# Single edits to a nanobody directed at an Aeromonas tetratricopeptide repeat protein

The target is a tetratricopeptide repeat protein from Aeromonas, possibly a single domain of it.

Target sequence: MPGRVILGGLLACLVSGALAQETVRPVPWLLEQVRIGEARGREDLVSNSLYSLSLVEPDHPELLAAQARQALRQGKTREAGALLARLGKQDPDSALYRQGMANLALNEPARRQQLQ

Starting nanobody (VHH) binder, numbered sequentially along the chain: QVQLQESGGGLVQPGGSLRLSCAASGSLSSNYVMGWYRQTPGNQRELVATINNYGITVYADSLKGRFTISRENAENTVYLQMNSLKPEDTAIYYCKYVKPYDSGGVEDYWGQGTQVTVSS

All structures and binding effects described here come from computational prediction, not from experiment.

## 1. Y54F

The first candidate removes the hydroxyl from Tyr54 in CDR2. The starting design has no reliable placement on the target, so the tyrosine's contacts are unknown. Predicted binding is improved, and Y54F enters the working design. Phe54 rests against target Leu45, whose nonpolar side chain probably suits a ring without a polar tip.

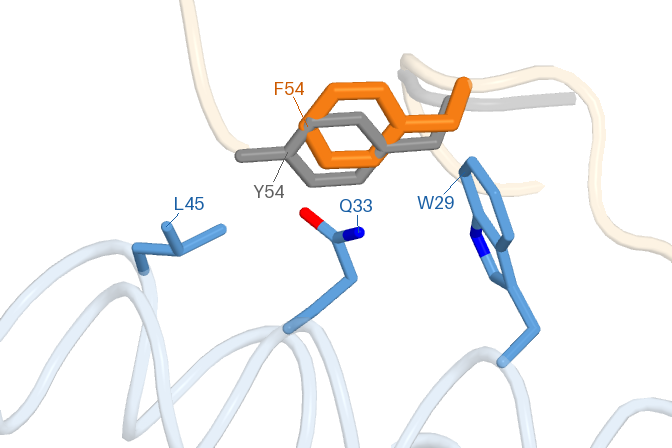
Y54F beside target Trp29, Gln33 and Leu45, with the old side chain gray, the new one orange and target residues blue. These views use one predicted model apiece and draw its polar contacts as dashes; some don't hold up in repeat predictions, and the text doesn't count them.

## 2. G104N

This edit adds an amide side chain to Gly104 in CDR3, which only grazes target Glu43, Ser47, Gln70 and Gln74. Computed binding goes down sharply, and the model cannot place the candidate reliably. The loop may need glycine's small size or backbone freedom here.

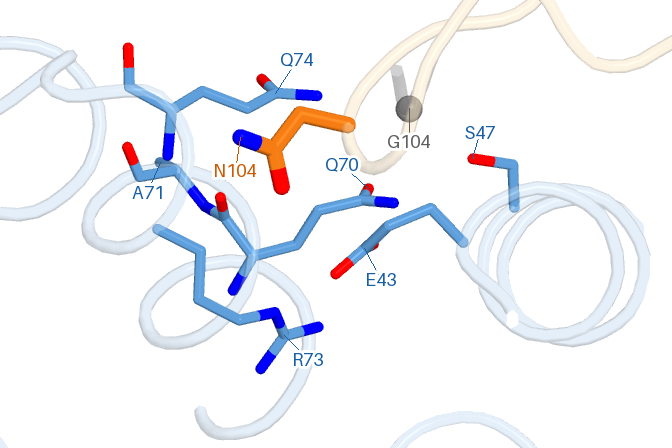
G104N among target Glu43, Ser47, Gln70 and Gln74.

## 3. T50I

Thr50 in CDR2, which lies against target Leu55, becomes isoleucine. The edit is predicted to be damaging, and no dependable complex emerges. Although leucine is a natural partner for isoleucine, the extra bulk or the missing hydroxyl may upset the fit.

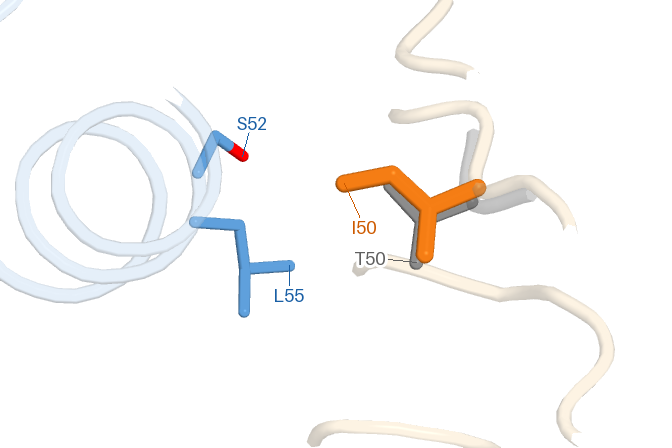
T50I near target Ser52 and Leu55.

## 4. Y59I

Isoleucine replaces Tyr59, a CDR2 residue with no consistent target contact. Predicted binding is reduced, and the binder's position becomes uncertain. The contacts do not explain this; the tyrosine may support the nanobody's own structure.

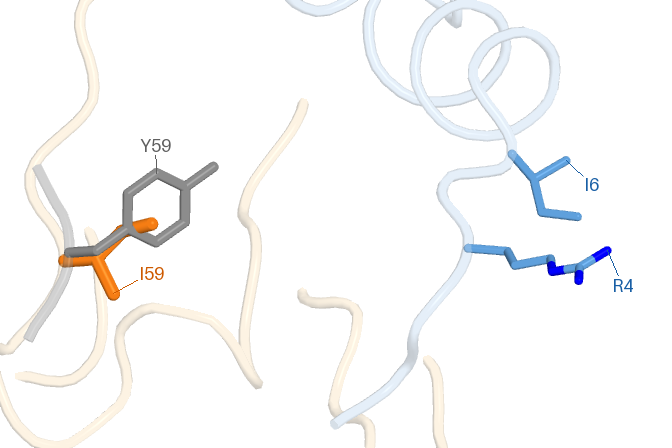
Y59I with target Arg4 and Ile6.

## 5. F54L

Phe54, the binder's partner for target Leu45, is exchanged for leucine. Computed binding goes down, with no well-defined complex. Since both leucine and tyrosine fare worse than phenylalanine, the site appears to favor a side chain that is both aromatic and fully nonpolar.

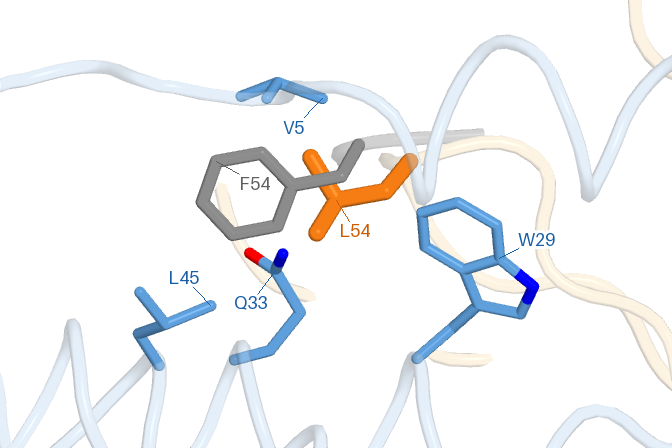
F54L near target Trp29, Gln33 and Leu45.

## 6. N31G

Asn31 in CDR1 hydrogen-bonds to target Asp44 and lies against both Asp44 and Asn48. Replacing it with glycine is predicted to be damaging, and leaves the binding mode unresolved. Losing the amide probably deprives this polar patch of a partner, and glycine may also loosen the loop.

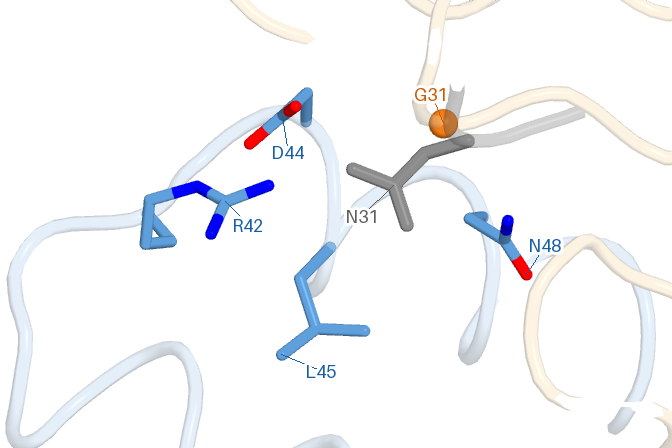
N31G beside target Arg42, Asp44, Leu45 and Asn48.

## 7. G104K

Lysine is tried in place of binder Gly104, at the fringe of target Glu43, Ser47, Gln70 and Gln74. Predicted binding is reduced, though less severely than with asparagine. No reliable complex forms, despite the possible attraction to Glu43. Both substitutions are consistent with a loop that needs glycine.

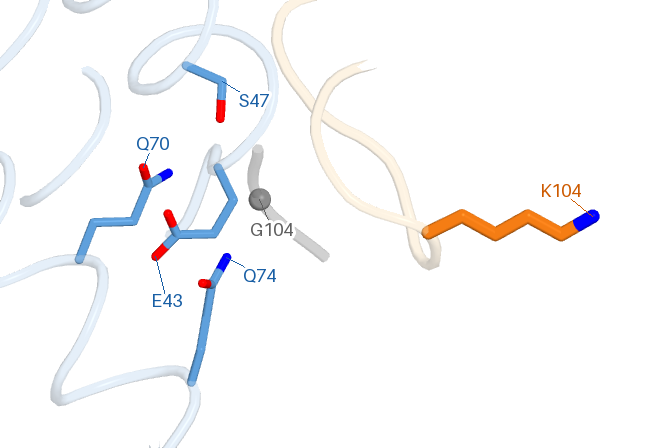
G104K among target Glu43, Ser47, Gln70 and Gln74.

## 8. V98Y

Val98 in CDR3 sits against the ring of target Tyr51, and this candidate makes it a tyrosine too. Computed binding goes down steeply. The model finds no settled arrangement, plausibly because a second ring cannot fit in the space valine fills.

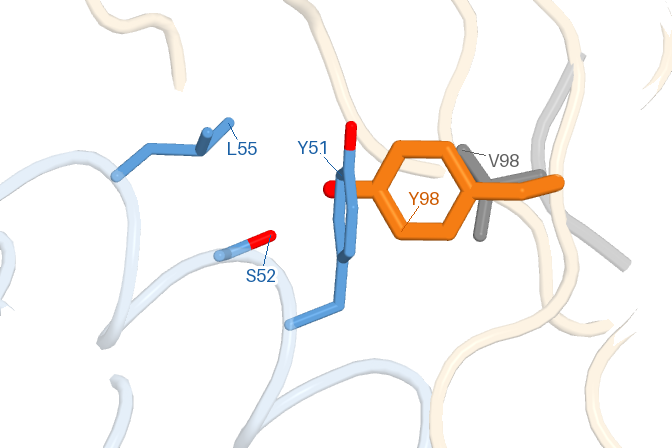
V98Y near target Tyr51, Ser52 and Leu55.

## 9. I56Y

Tyrosine replaces Ile56 in CDR2, which makes nonpolar contact with target Pro26 and Trp29. The edit is predicted to be highly damaging, and the candidate cannot be positioned with confidence. This patch likely accommodates an aliphatic side chain better than a longer, hydroxyl-tipped ring.

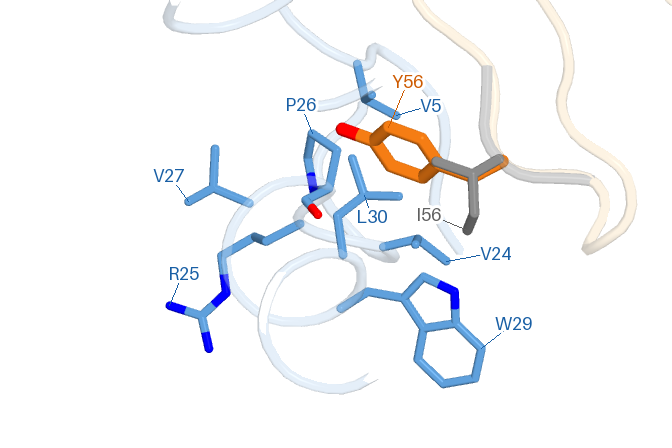
I56Y near target Pro26, Trp29 and Leu30.

## 10. V98L

Binder Val98, next to target Tyr51, is lengthened by one carbon to leucine. Predicted binding is greatly reduced, and the placement is again unreliable. Together with V98Y, this suggests a tight site that requires valine's size or its branching close to the backbone.

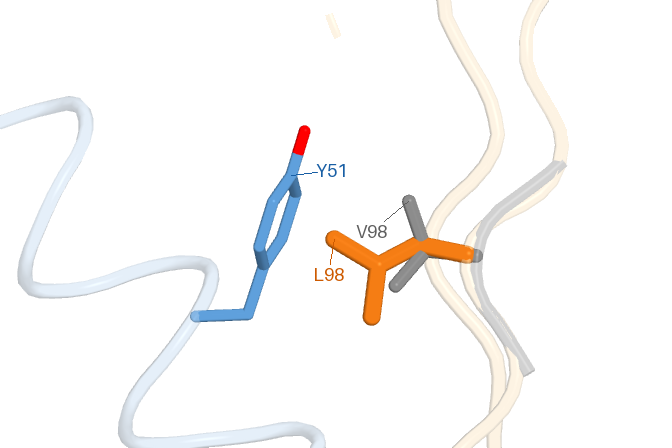
V98L beside target Tyr51.

## 11. K96D

Lys96, at the base of CDR3, hydrogen-bonds to target Tyr51. Aspartate shortens the side chain and reverses its charge. Computed binding goes far down, without a credible complex. Aspartate probably cannot reach the tyrosine hydroxyl, although the charge reversal may also matter.

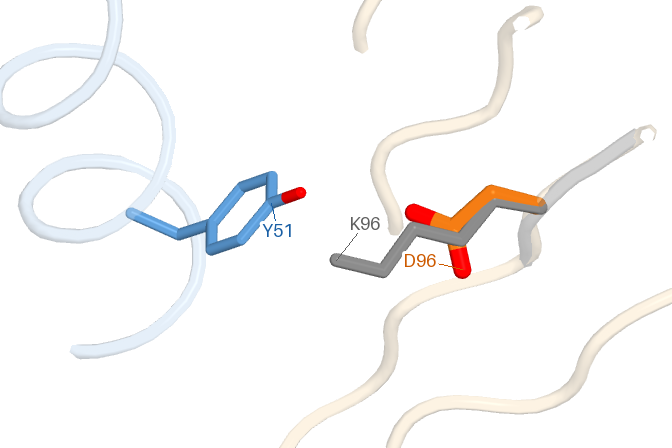
K96D with target Tyr51.

## 12. T57N

Thr57 in CDR2, which has no persistent target contact, becomes asparagine. Predicted binding is probably reduced, and the edit is not kept. Asn57 hydrogen-bonds to the backbone of target Gly8, including through its own backbone. Binder Tyr59 and Asp61 pair their backbones with target Ile6 and Arg4, respectively, while binder Val58 leaves target Val56 for Val5. The target's N-terminal segment may be flexible and costly to immobilize, which would offset these new bonds.

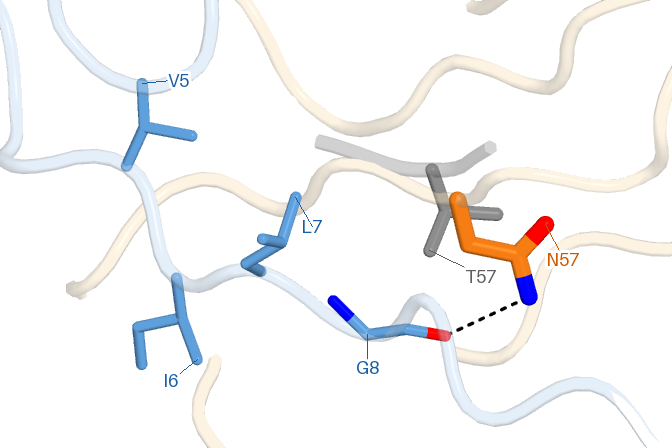
T57N alongside target Val5, Ile6, Leu7 and Gly8.

## 13. V106E

Val106 in CDR3 touches target Ser47 and Tyr51. Its replacement by glutamate is predicted to be strongly advantageous, and joins Y54F in the working design.

Glu106 retains only the Tyr51 contact, and the binder shifts. Target Asn48 gains a hydrogen bond and packing from binder Asn52, plus packing from Phe54. Hydrogen bonds from binder Asn31 to target Asp44 and binder Tyr37 to target Tyr51 are lost, as is the contact of binder Ile56 with target Pro26. The benefit may come from this reseating around Asn48, since the glutamate itself gains no partner.

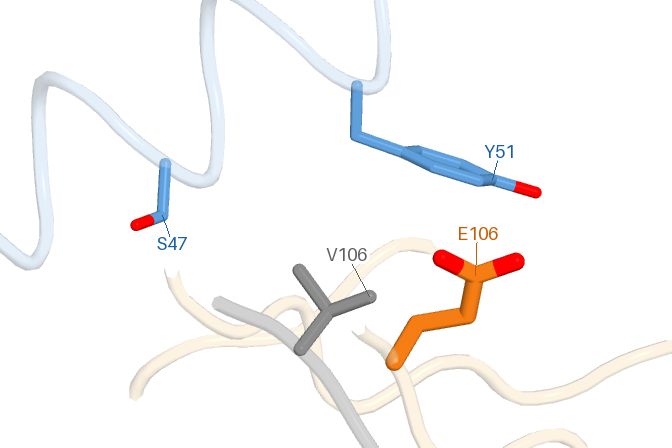
V106E beside target Ser47 and Tyr51.

## 14. S103T

Ser103 in CDR3 hydrogen-bonds to target Glu79 and, through its backbone, to Gln70. With threonine here, computed binding goes up, and the edit is carried forward. Thr103 instead lies against target Gln74 and makes a backbone hydrogen bond to Lys76. Its branched side chain may help seat the loop against these residues.

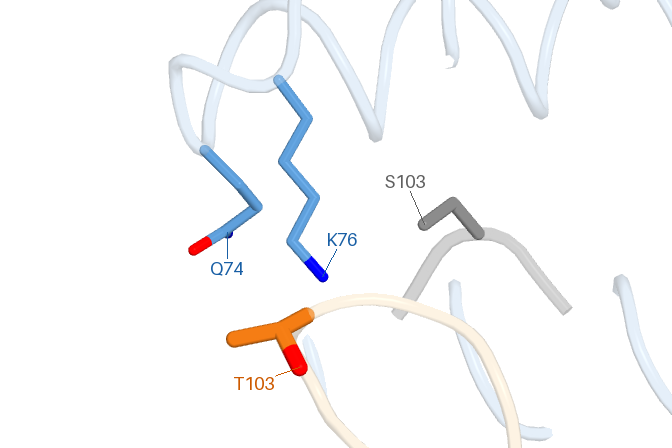
S103T near target Gln74 and Lys76.

## 15. P100V

Valine replaces Pro100 in CDR3, which rests on target Ser47 and Asn48. Predicted binding is improved, so the working design takes on P100V. Val100 contacts Ser47 and Tyr51. Binder Phe54 and Asp102 now both touch target Asp44, and the Asp102 backbone hydrogen-bonds to target Gln74. Removing proline's constraint may let the loop settle while keeping a compact nonpolar group at the surface.

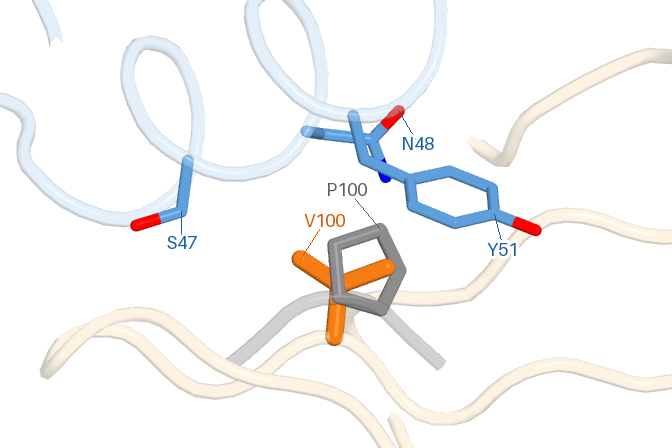
P100V with target Ser47, Asn48 and Tyr51.

## 16. E106R

Binder Glu106, lying against target Tyr51, becomes positively charged arginine. The edit is predicted to be damaging and is dropped.

Arg106 still touches Tyr51, binder Tyr37 regains its hydrogen bond to that residue, and binder Val100 reaches target Asp44. Binder Asn31 moves its hydrogen bond from the Asp44 backbone to the side chain, while Phe54 loses target Asp44 and Asn48. This partly resembles the arrangement with Val106, suggesting that glutamate acts through how the whole binder sits.

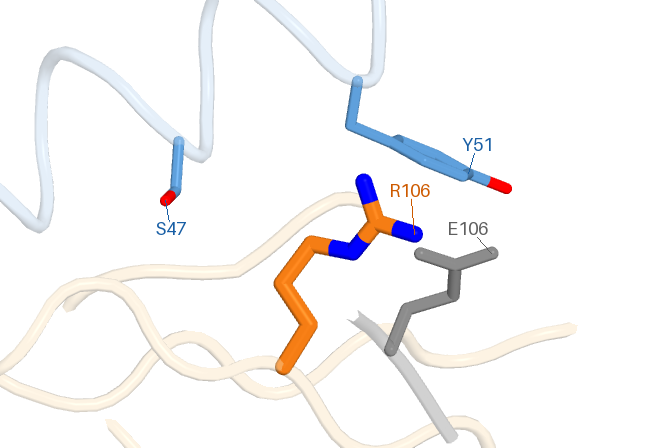
E106R beside target Ser47 and Tyr51.

## 17. V100F

Binder Val100, in contact with target Ser47 and Tyr51, is enlarged to phenylalanine. Computed binding goes down heavily. The ring touches Asn48 as well, but the binder shifts: its Tyr101 loses a backbone hydrogen bond to target Ser47, and its Asp102 leaves target Glu43 and Asp44. The bulk probably pushes neighboring CDR3 residues off the helix.

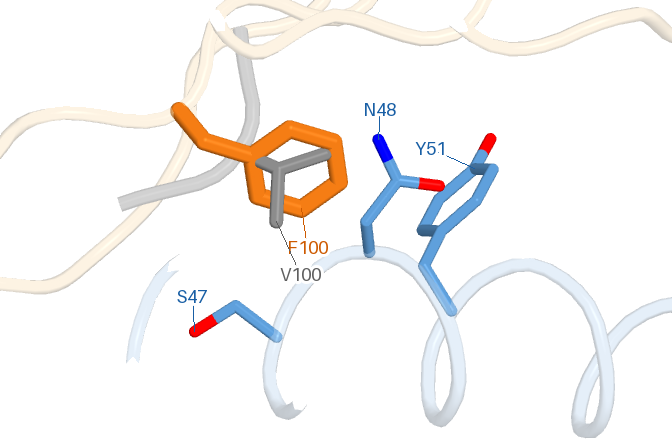
V100F with target Ser47, Asn48 and Tyr51.

## 18. T103D

Aspartate replaces binder Thr103, whose backbone now hydrogen-bonds to target Gln74 and Lys76. The edit is predicted to be tolerated, with binding essentially unchanged, and threonine stays. Asp103 forms a salt bridge with Lys76, but the backbone bonds disappear and binder Asp102 loses target Asp44. The gain and losses appear to cancel.

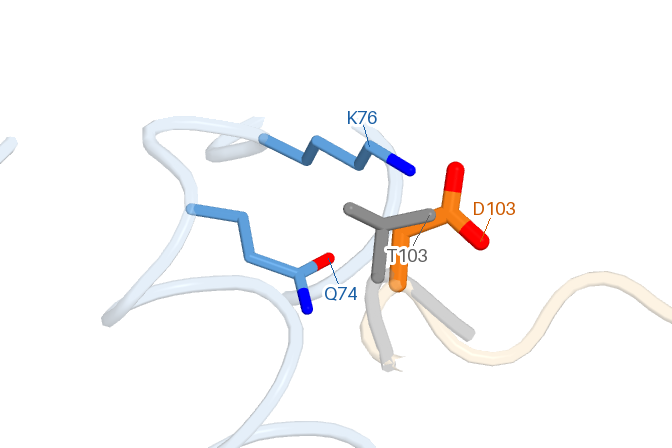
T103D near target Gln74 and Lys76.

## Final design

The best design is candidate 15, which combines Y54F, V106E, S103T and P100V. Its predicted binding is far better than that of the starting nanobody, and its interface is modelled with confidence.

Final sequence: QVQLQESGGGLVQPGGSLRLSCAASGSLSSNYVMGWYRQTPGNQRELVATINNFGITVYADSLKGRFTISRENAENTVYLQMNSLKPEDTAIYYCKYVKVYDTGGEEDYWGQGTQVTVSS

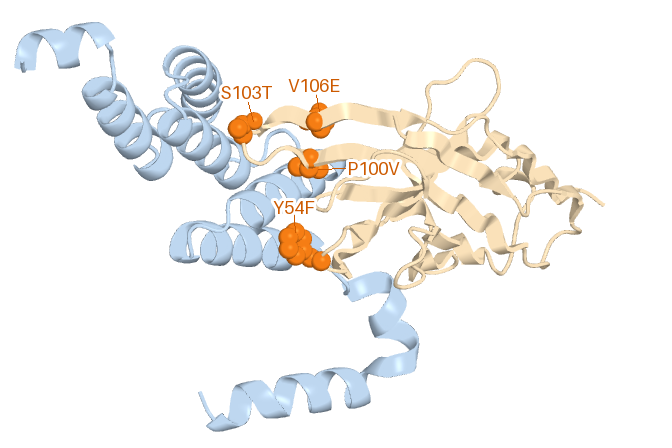
The final complex, with the target pale blue, the binder pale orange and side chains that differ from the start as orange spheres.

## What the predictions favor

The interface centers on the target helix running through Asp44, Ser47, Asn48 and Tyr51. Around Tyr51, the predictions favor compact valines at binder positions 98 and 100, a hydrogen-bonding lysine at 96 and glutamate at 106; binder Val33 also contributes packing. Target Asn48 takes hydrogen bonds from binder Asn31, Asn52, Asn53 and the Tyr32 backbone, though of these only Asn31 is tested.

In CDR2, the preferred residues are phenylalanine at 54 against target Asp44, Leu45 and Asn48, isoleucine at 56 against Trp29, Leu30 and Gln33, and threonine at 50 against Leu55. In CDR3, the backbone of residues 101 to 103 bonds to target Ser47, Gln74 and Lys76, with threonine or aspartate suitable at 103 and glycine preferred at 104.

The predictions argue against greater bulk at binder positions 50, 56, 98, 100 and 104, and against swapping the favored charges at 96 and 106. They also disfavor tyrosine or leucine at 54, glycine at 31 and isoleucine at 59. Extra bonds, whether to the target's N-terminal segment or to Lys76, bring no computed gain by themselves.